Interviewer: The target is the ribonuclease P protein component of Carboxydothermus hydrogenoformans: MNKCRFLSKNEEYRNIYQNGRSIASRYFVVYYLKNEDEKKLPSFGISVSKKIGKAVVRNRLRRRLKEALKRLCFEFLPGYDYVIIPRLSFKNDEFSVILEQLLYIIKLMKRSIDNA

The starting design is a 64-residue minibinder: MTKQEKIDALFDLAVEFTEYATANPELYTEEERQSVRTSIVSAAGAVDPEAQDAHIKEMQEDDQ

Predicted structure:
Amino acid sequence: MNKCRFLSKNEEYRNIYQNGRSIASRYFVVYYLKNEDEKKLPSFGISVSKKIGKAVVRNRLRRRLKEALKRLCFEFLPGYDYVIIPRLSFKNDEFSVILEQLLYIIKLMKRSIDNA
Amino acid sequence: MTKQEKIDALFDLAVEFTEYATANPELYTEEERQSVRTSIVSAAGAVDPEAQDAHIKEMQEDDQ
């Protein structure tokens, strides 16, 4: 019931890329788009560049990012849809490091939203 | 370079620009950063919307 959703349609990603805003940290880029329902739970997409590595590496990273986003769901602002993009500099995929670095970019994004 | 490869490069450019502009806030205001990034993504969709959708799908899908 109170679970964050993952984007399932290309149109949802396209809308975020086209109409959203973005911010970067050392290891992640996040696109974020305010939706009309400010109380809606966060929705997440994950986009992993082919430059990160081969399919096995990319699929493993996607799975770890999904798990991390599930755990950090309520640290993100409600009423936003997000696309999470690991940067090419991302070399350490230990779960605790992923959580720490996501928390960092969440803080950066929130400050950017507050200053807009 | 194929059309698909050019569209993929535009998406890479949008990401790289976001990284560069975020790291150099004295060079771009936030609104300038967002506008340039949006223009890059919009150009990809205007040139070849099918290749844009293929790029988006490829980046999110698990491969075998």
């Amino acid at each position: 019931m109170n679970k964050c959703r993952f984007l399932s349609k290309n149109e949802e990603y396209r809308n975020i890329y086209q109409n959203g805003r973005s911010i970067a940290s050392r290891y992640f880029v996040v696109y974020y788009l305010k939706n009309e329902d400010e109380k809606k739970l966060p929705s997440f997409g994950i986009s992993v560049s082919k430059k990160i590595g081969k399919a096995v590496v990319r699929n493993r990273l996607r799975r770890r990012l999904k798990e991390a986003l599930k755990r950090l769901c309520f640290e993100f602002l409600p009423g936003y849809d997000y696309v999470i993009i690991p940067r090419l500099s991302f070399k350490n995929d230990e779960f605790s490091v992923i959580l720490e670095q996501l928390l960092y970019i969440i803080k950066l994004m929130k400050r950017s939203i507050d200053n807009a | 370079m194929t059309k698909q490869e050019k569209i993929d490069a535009l998406f890479d450019l949008a990401v790289e620009f976001t990284e560069y502009a975020t790291a150099n806030p004295e060079l771009y205001t936030e609104e300038e950063r967002q506008s340039v990034r949006t223009s890059i993504v919009s150009a990809a969709g205007a040139v070849d919307p099918e290749a844009q959708d293929a790029h988006i799908k490829e980046m999110q899908e698990d491969d075998q």

How does it sit?

Designer: Its first two helices lie against the target's strands around Ser22 and Val29 and the helix bearing Tyr17. Its third helix and tail run past target Asn10 and Tyr13 to Val48 and Arg62. All structures and outcomes here are computed, not measured.

Interviewer: Each trial is compared with the best design so far, the reference. Binder Met59 touches target Ser47, Ser49 and Lys50. Does Met59→Val reduce binding?

Designer: No, predicted binding holds, and the reference stays. Valine rests against target Ser47 and Val48 and keeps a backbone hydrogen bond with Val48, which may explain the tolerance.

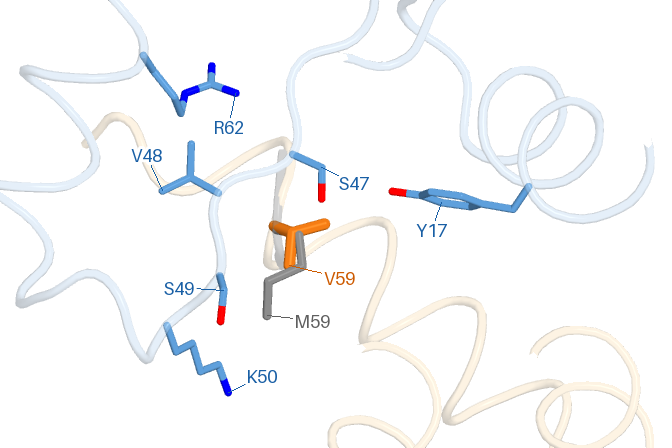
Met59→Val near target Ser47, Val48 and Lys50, with the old side chain gray, the new one orange and target residues blue. Only one of the repeated predictions is pictured each time, with dashes for its possible hydrogen bonds; the discussion ignores those that don't recur across predictions.

Interviewer: Can Ala14→Ile/Arg37→Tyr/Lys57→Asp/Asp63→Ala be regarded as beneficial?

Designer: Binder Arg37 hydrogen-bonds to target Tyr17, Gly20 and Ser22, and Lys57 to target Asn10, while Ala14 and Asp63 make only glancing contact. The set is predicted to be highly detrimental, leaving no reliable pose. Losing arginine's bonds may contribute.

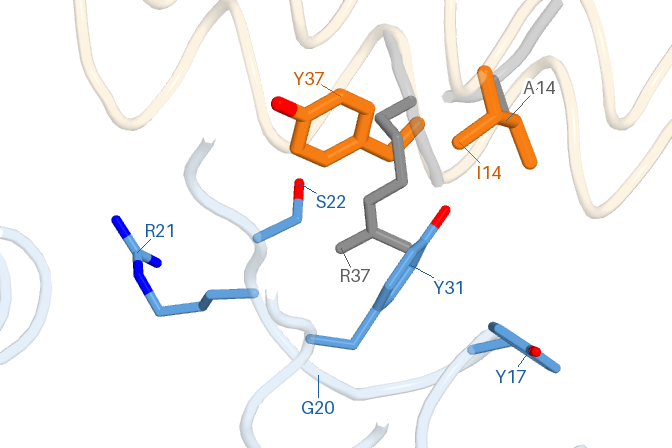
Arg37→Tyr and Ala14→Ile, overlaid on the reference pose, near target Tyr17, Ser22 and Tyr31.

Interviewer: How would binding shift with Glu16→Gln/Glu30→Gly/Gln60→Asp/Asp62→Lys?

Designer: Binder Glu30 and Asp62 pair with target Arg21 and Arg62, Gln60 meets target Asn10 and Tyr13, and Glu16 has no steady partner. Predicted binding weakens greatly, with no dependable placement. Removing two acids that face arginines is a plausible cause.

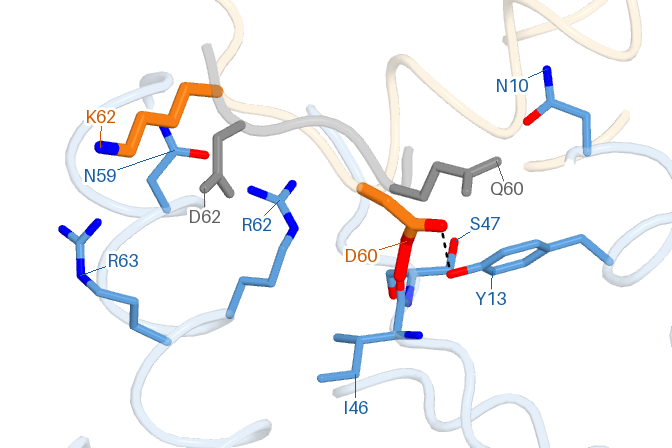
Gln60→Asp and Asp62→Lys near target Asn10, Tyr13 and Arg62.

Interviewer: Binder Gln34 touches target Arg21 and bonds to the Ser22 backbone. Does Gln34→Arg reduce binding?

Designer: No, modelled binding holds. Arginine lies against target Asn19. Binder Asp8 gains a salt bridge to target Lys50 while binder Thr18 loses contacts, so the changes may cancel.

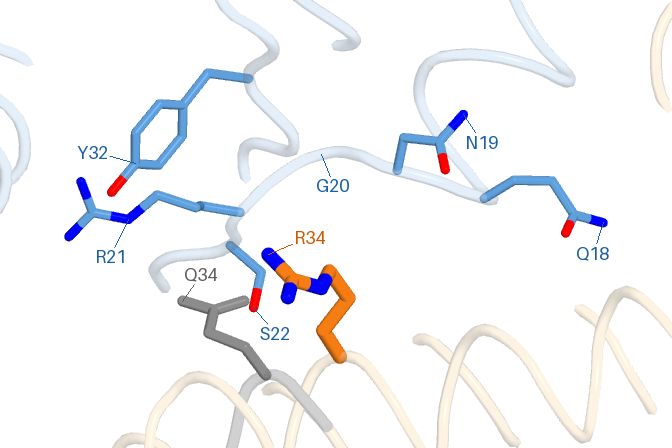
Gln34→Arg beside target Asn19, Arg21 and Ser22.

Interviewer: Binder Ala14 just grazes target Tyr31. Is Ala14→Tyr beneficial?

Designer: No, it is predicted to be severely detrimental, and no convincing pose emerges. A bulky, rigid ring probably cannot fit beside target Tyr17 and Tyr31.

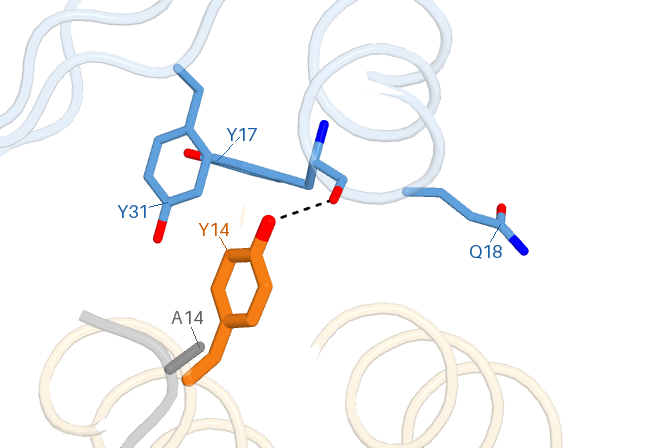
Ala14→Tyr near target Tyr17, Gln18 and Tyr31.

Interviewer: How would binding respond to Arg37→Glu/Ile56→Ala/Glu61→Arg/Asp62→Gly?

Designer: Binder Ile56 nestles among target Asn10, Tyr13, Arg14 and Tyr17. Binder Arg37 bonds around target Gly20, while Glu61 brushes target Arg62 and Asp62 pairs with it. Computed binding falls sharply, with no trustworthy pose. Lost packing, hydrogen bonds and charge pairing could all contribute.

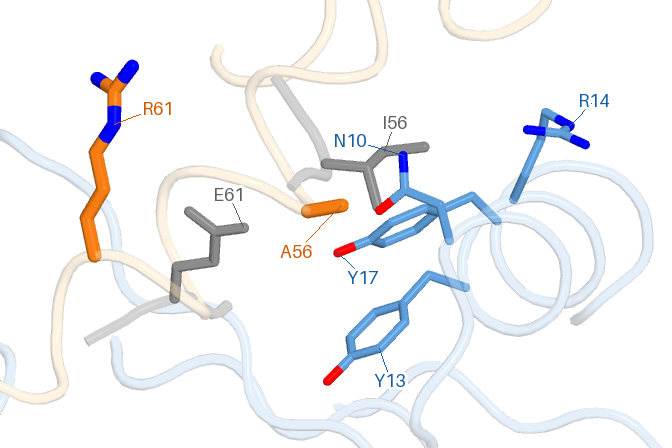
Ile56→Ala and Glu61→Arg, overlaid on the reference pose, with target Asn10, Tyr13, Arg14 and Tyr17.

Interviewer: Binder Ala14 skims target Tyr31, and Arg37 bonds to target Ser22 and the Tyr17 and Gly20 backbones. Does Ala14→Met/Arg37→Gln reduce binding?

Designer: No, it greatly increases predicted binding, and this becomes the reference. Methionine lies against target Tyr17 and Tyr31, glutamine preserves arginine's bonds, and binder Val15 and Thr18 reach target Val29. A flexible chain plausibly fills space beside the rings, though neither substitution is tested alone.

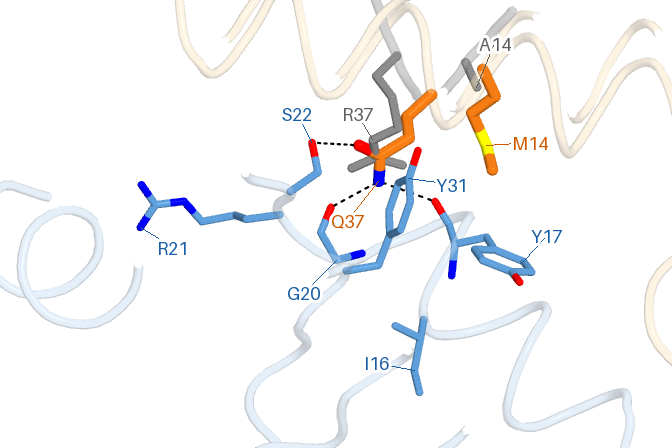
Arg37→Gln and Ala14→Met among target Tyr17, Gly20, Ser22 and Tyr31.

Interviewer: Binder Thr22 bonds to the target's Ala24 backbone, and Ser42 to target Gln18. Can Thr22→Arg/Ser42→His be considered helpful?

Designer: No, the prediction is far worse, without a credible pose. Larger side chains may not fit where these small hydroxyl-bearing ones sit.

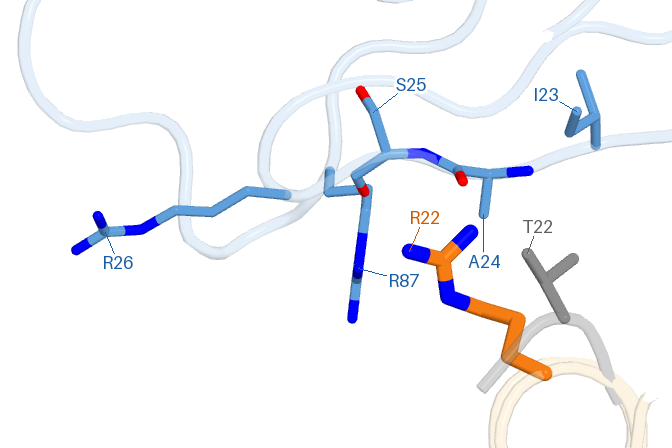
Thr22→Arg, overlaid on the reference pose, near target Ala24, Arg26 and Arg87.

Interviewer: Binder Arg33 bonds to the target's Ser22 backbone, and Gln37 to target Tyr17, Gly20 and Ser22. How would Arg33→Lys/Gln37→Phe shift binding?

Designer: It is expected to weaken greatly. Lysine hardly reaches target Ser22, and phenylalanine contacts Ser22 and Tyr31 without hydrogen bonding. Packing apparently cannot replace those polar links.

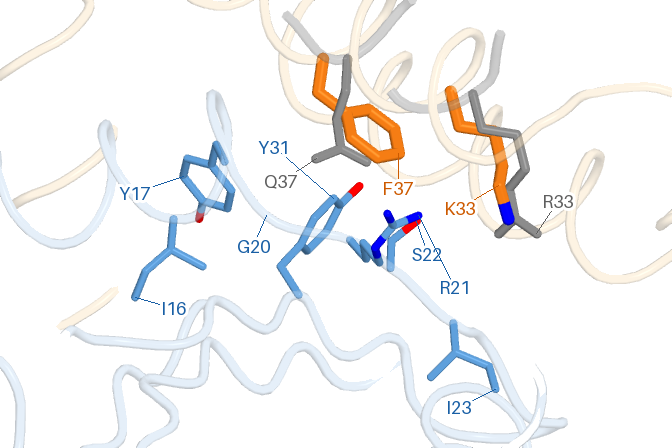
Gln37→Phe and Arg33→Lys near target Gly20, Ser22 and Tyr31.

Interviewer: Binder Gln60 bonds to target Asn10 and leans on Tyr13. Does Gln60→Arg reduce binding?

Designer: No, predicted binding increases, and Arg60 joins the reference. It keeps both contacts, touches target Lys9 and bonds to the target's Ser8 backbone. Its longer reach and extra hydrogen-bond donors probably suit that loop.

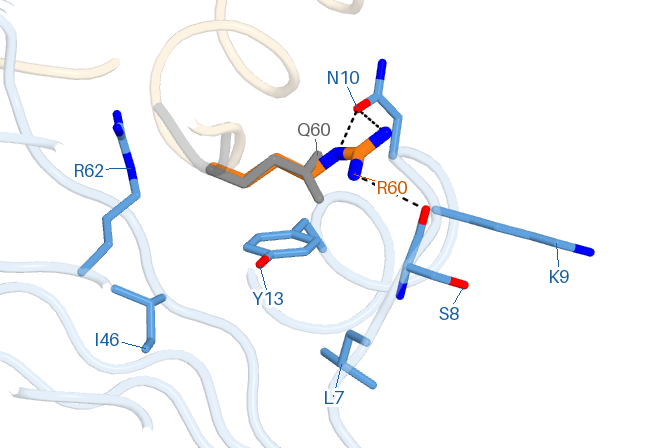
Gln60→Arg beside target Ser8, Lys9, Asn10 and Tyr13.

Interviewer: Would Met14→Leu/Gln34→Ser/Val41→Phe/Ile56→Val benefit engagement?

Designer: Binder Met14 and Val41 both touch target Tyr17, Gln34 now bonds to target Asn19 and Gly20, and Ile56 sits against target Asn10, Tyr13 and Arg14. The set is predicted to be very harmful, with no settled pose. Reshaping three hydrophobic contacts together may spoil the fit.

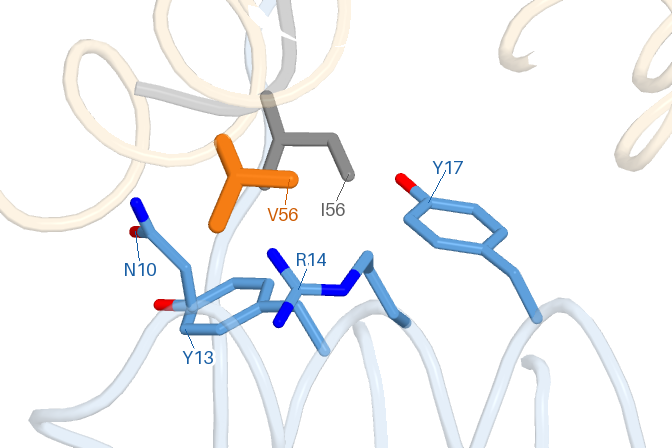
Ile56→Val near target Asn10, Tyr13, Arg14 and Tyr17.

Interviewer: How would binding shift with Met14→Arg/Thr38→Ala/Asp48→Ser/Met59→Leu?

Designer: Binder Met14 meets target Tyr17 and Tyr31, Thr38 bonds to target Gln18, Met59 lines target Ser47 through Lys50, and Asp48 has no lasting contact. Predicted binding hardly shifts, so none is kept. Arginine still contacts both tyrosines, while alanine and leucine bond through their backbones to target Gln18 and Val48. Arginine's flexible stem may stand in for methionine.

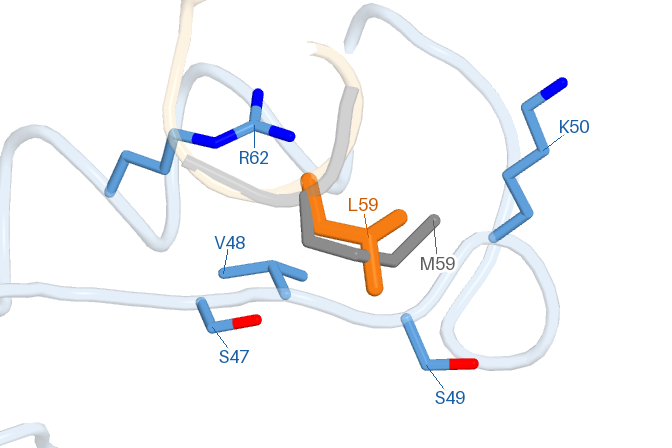
Met59→Leu alongside target Val48, Ser49 and Arg62.

Interviewer: Binder Arg33 bonds to target Ser22, and Arg60 to target Ser8 and Asn10. Does Arg33→Glu/Arg60→Lys reduce binding?

Designer: Yes, predicted binding drops steeply. The binder shifts, with glutamate only brushing target Ser22 and lysine target Ser8. Positive charge alone seems unable to preserve Arg60's contacts, but either substitution could drive the loss.

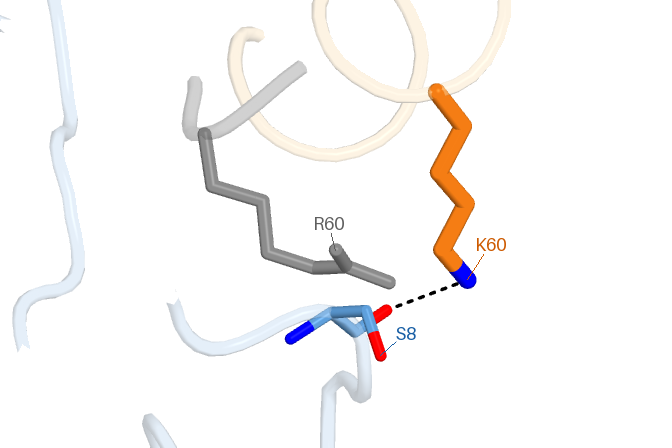
Arg60→Lys near target Ser8, with the old binder overlaid on the new pose.

Interviewer: Binder Gln34 bonds to the backbones of target Asn19 and Gly20. Is Gln34→Lys beneficial?

Designer: No, it is predicted to be inconsequential. Lysine keeps the bond to target Asn19 and rests against it, perhaps offsetting the lost Gly20 bond.

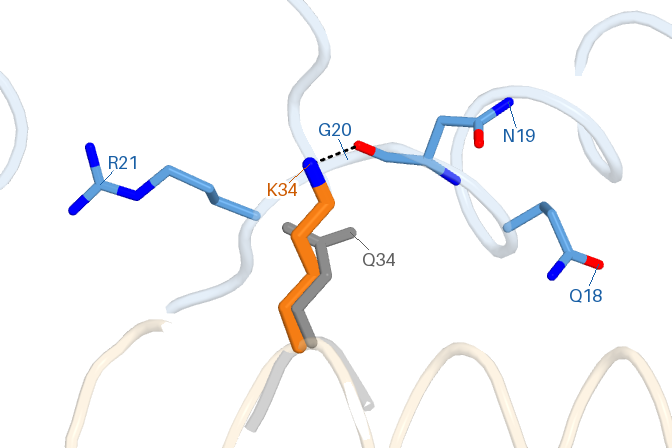
Gln34→Lys beside target Asn19, Gly20 and Arg21.

Interviewer: Binder Ile56 fits against target Asn10, Tyr13 and Arg14. How would Ile56→His change binding?

Designer: Modelled binding weakens greatly. The pose moves, and histidine retains only target Tyr13. A flat, polar ring probably matches this surface poorly.

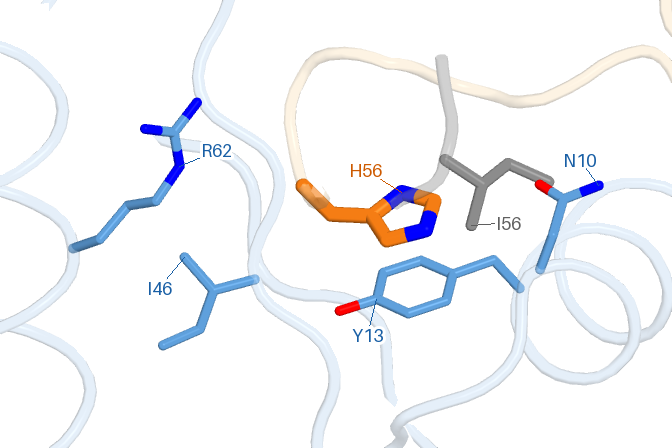
Ile56→His near target Asn10 and Tyr13, with the old binder overlaid on the new pose.

Interviewer: Binder Gln34 bonds to target Asn19 and Gly20, and Glu61's backbone to target Arg62. Does Gln34→His/Glu61→Trp reduce binding?

Designer: Yes, it reduces predicted binding. Histidine meets target Gly20 and Arg21, and tryptophan spreads over target Ile46, Arg62, Arg63 and Lys66. However, binder Met14, Thr18 and Thr22 each lose a hydrogen bond, which may outweigh the added packing.

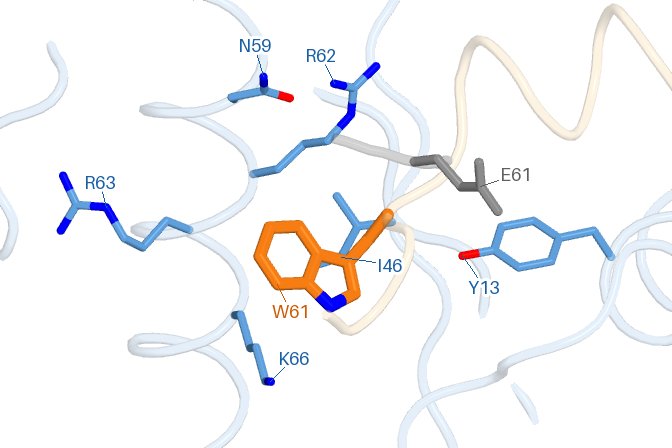
Glu61→Trp among target Ile46, Arg62, Arg63 and Lys66.

Interviewer: Can Asp12→Glu/Gln34→Lys/Thr38→Ala/Asp48→Ser be regarded as beneficial?

Designer: Binder Asp12 pairs with target Lys51, Gln34 and Thr38 bond to the target backbone from Gln18 to Gly20, and Asp48 lacks a steady partner. The set is predicted to be beneficial and becomes the reference. Glutamate pairs with target Arg87, lysine lies against target Arg21, and alanine's backbone bonds to target Gln18. The new salt bridge may help, since the other substitutions appear in neutral trials, but it is not isolated.

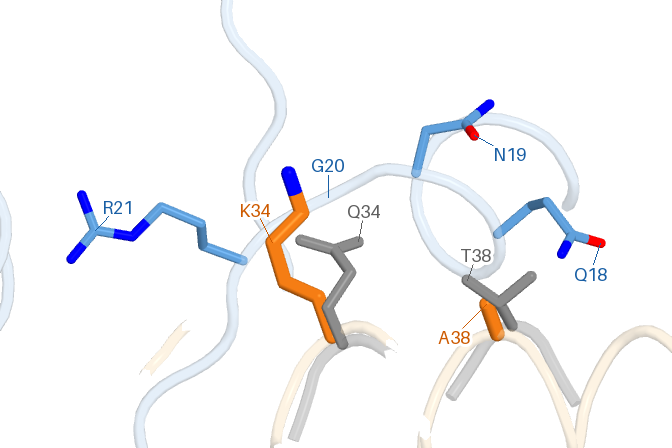
Gln34→Lys and Thr38→Ala near target Gln18, Asn19 and Arg21.

Interviewer: How would binding shift with Glu12→Asp/Met14→Val/Arg33→Phe/Ser42→Leu?

Designer: Those binder residues contact, in order, the target's Arg87, its Tyr17 and Tyr31, its Ser22 and its Gln18. Binding is expected to weaken greatly. Aspartate returns to target Lys51, valine misses Tyr17, and phenylalanine and leucine scarcely reach their partners. Lost packing and hydrogen bonds probably add up.

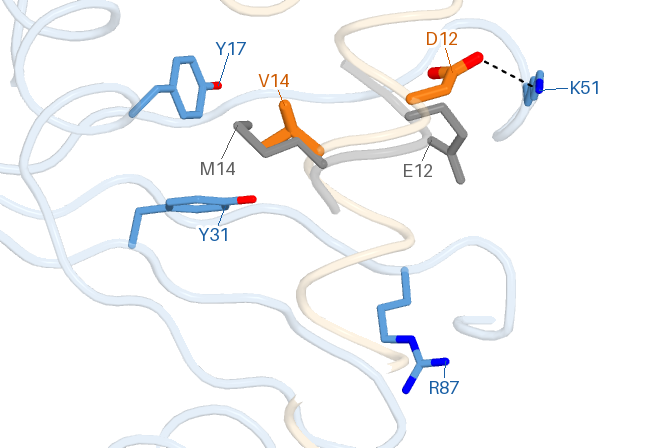
Met14→Val and Glu12→Asp with target Tyr17, Tyr31, Lys51 and Arg87.

Interviewer: Which design comes out best?

Designer: The one carrying Asp12→Glu/Ala14→Met/Gln34→Lys/Arg37→Gln/Thr38→Ala/Asp48→Ser/Gln60→Arg. Its interface is confidently modelled, and it is predicted to bind far better than the start: MTKQEKIDALFELMVEFTEYATANPELYTEEERKSVQASIVSAAGAVSPEAQDAHIKEMREDDQ

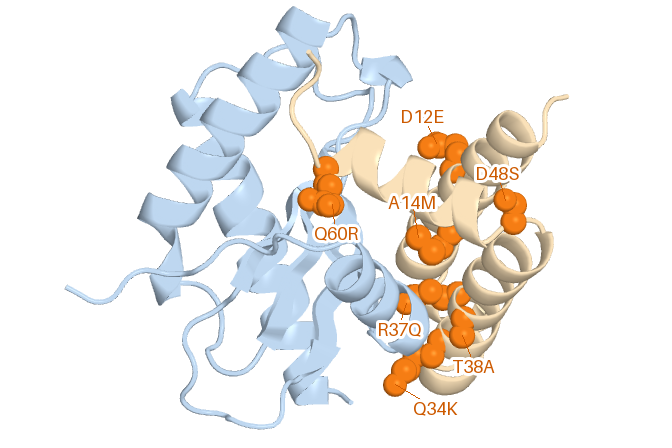
The final complex, with the target pale blue, the binder pale orange and side chains that differ from the start as orange spheres.

Interviewer: What does this target want from a binder?

Designer: The predictions favor a long, flexible side chain at binder position 14, against target Tyr17 and Tyr31, and isoleucine at 56, against the target helix bearing Tyr13. They favor hydrogen-bond donors that reach the target's backbone: binder Gln37 and Arg33 around target Gly20 and Ser22, and binder Arg60 at target Ser8. The best design also keeps small polar residues at 22 and 42, and acids facing target Arg21, Arg62 and Arg87. Binder positions 34 and 59 tolerate several side chains.

The predictions disfavor tyrosine at binder position 14 and histidine at 56. Less certainly, because these changes come in groups, they argue against branched residues at 14, aromatic or acidic ones at 37, and replacing Arg33.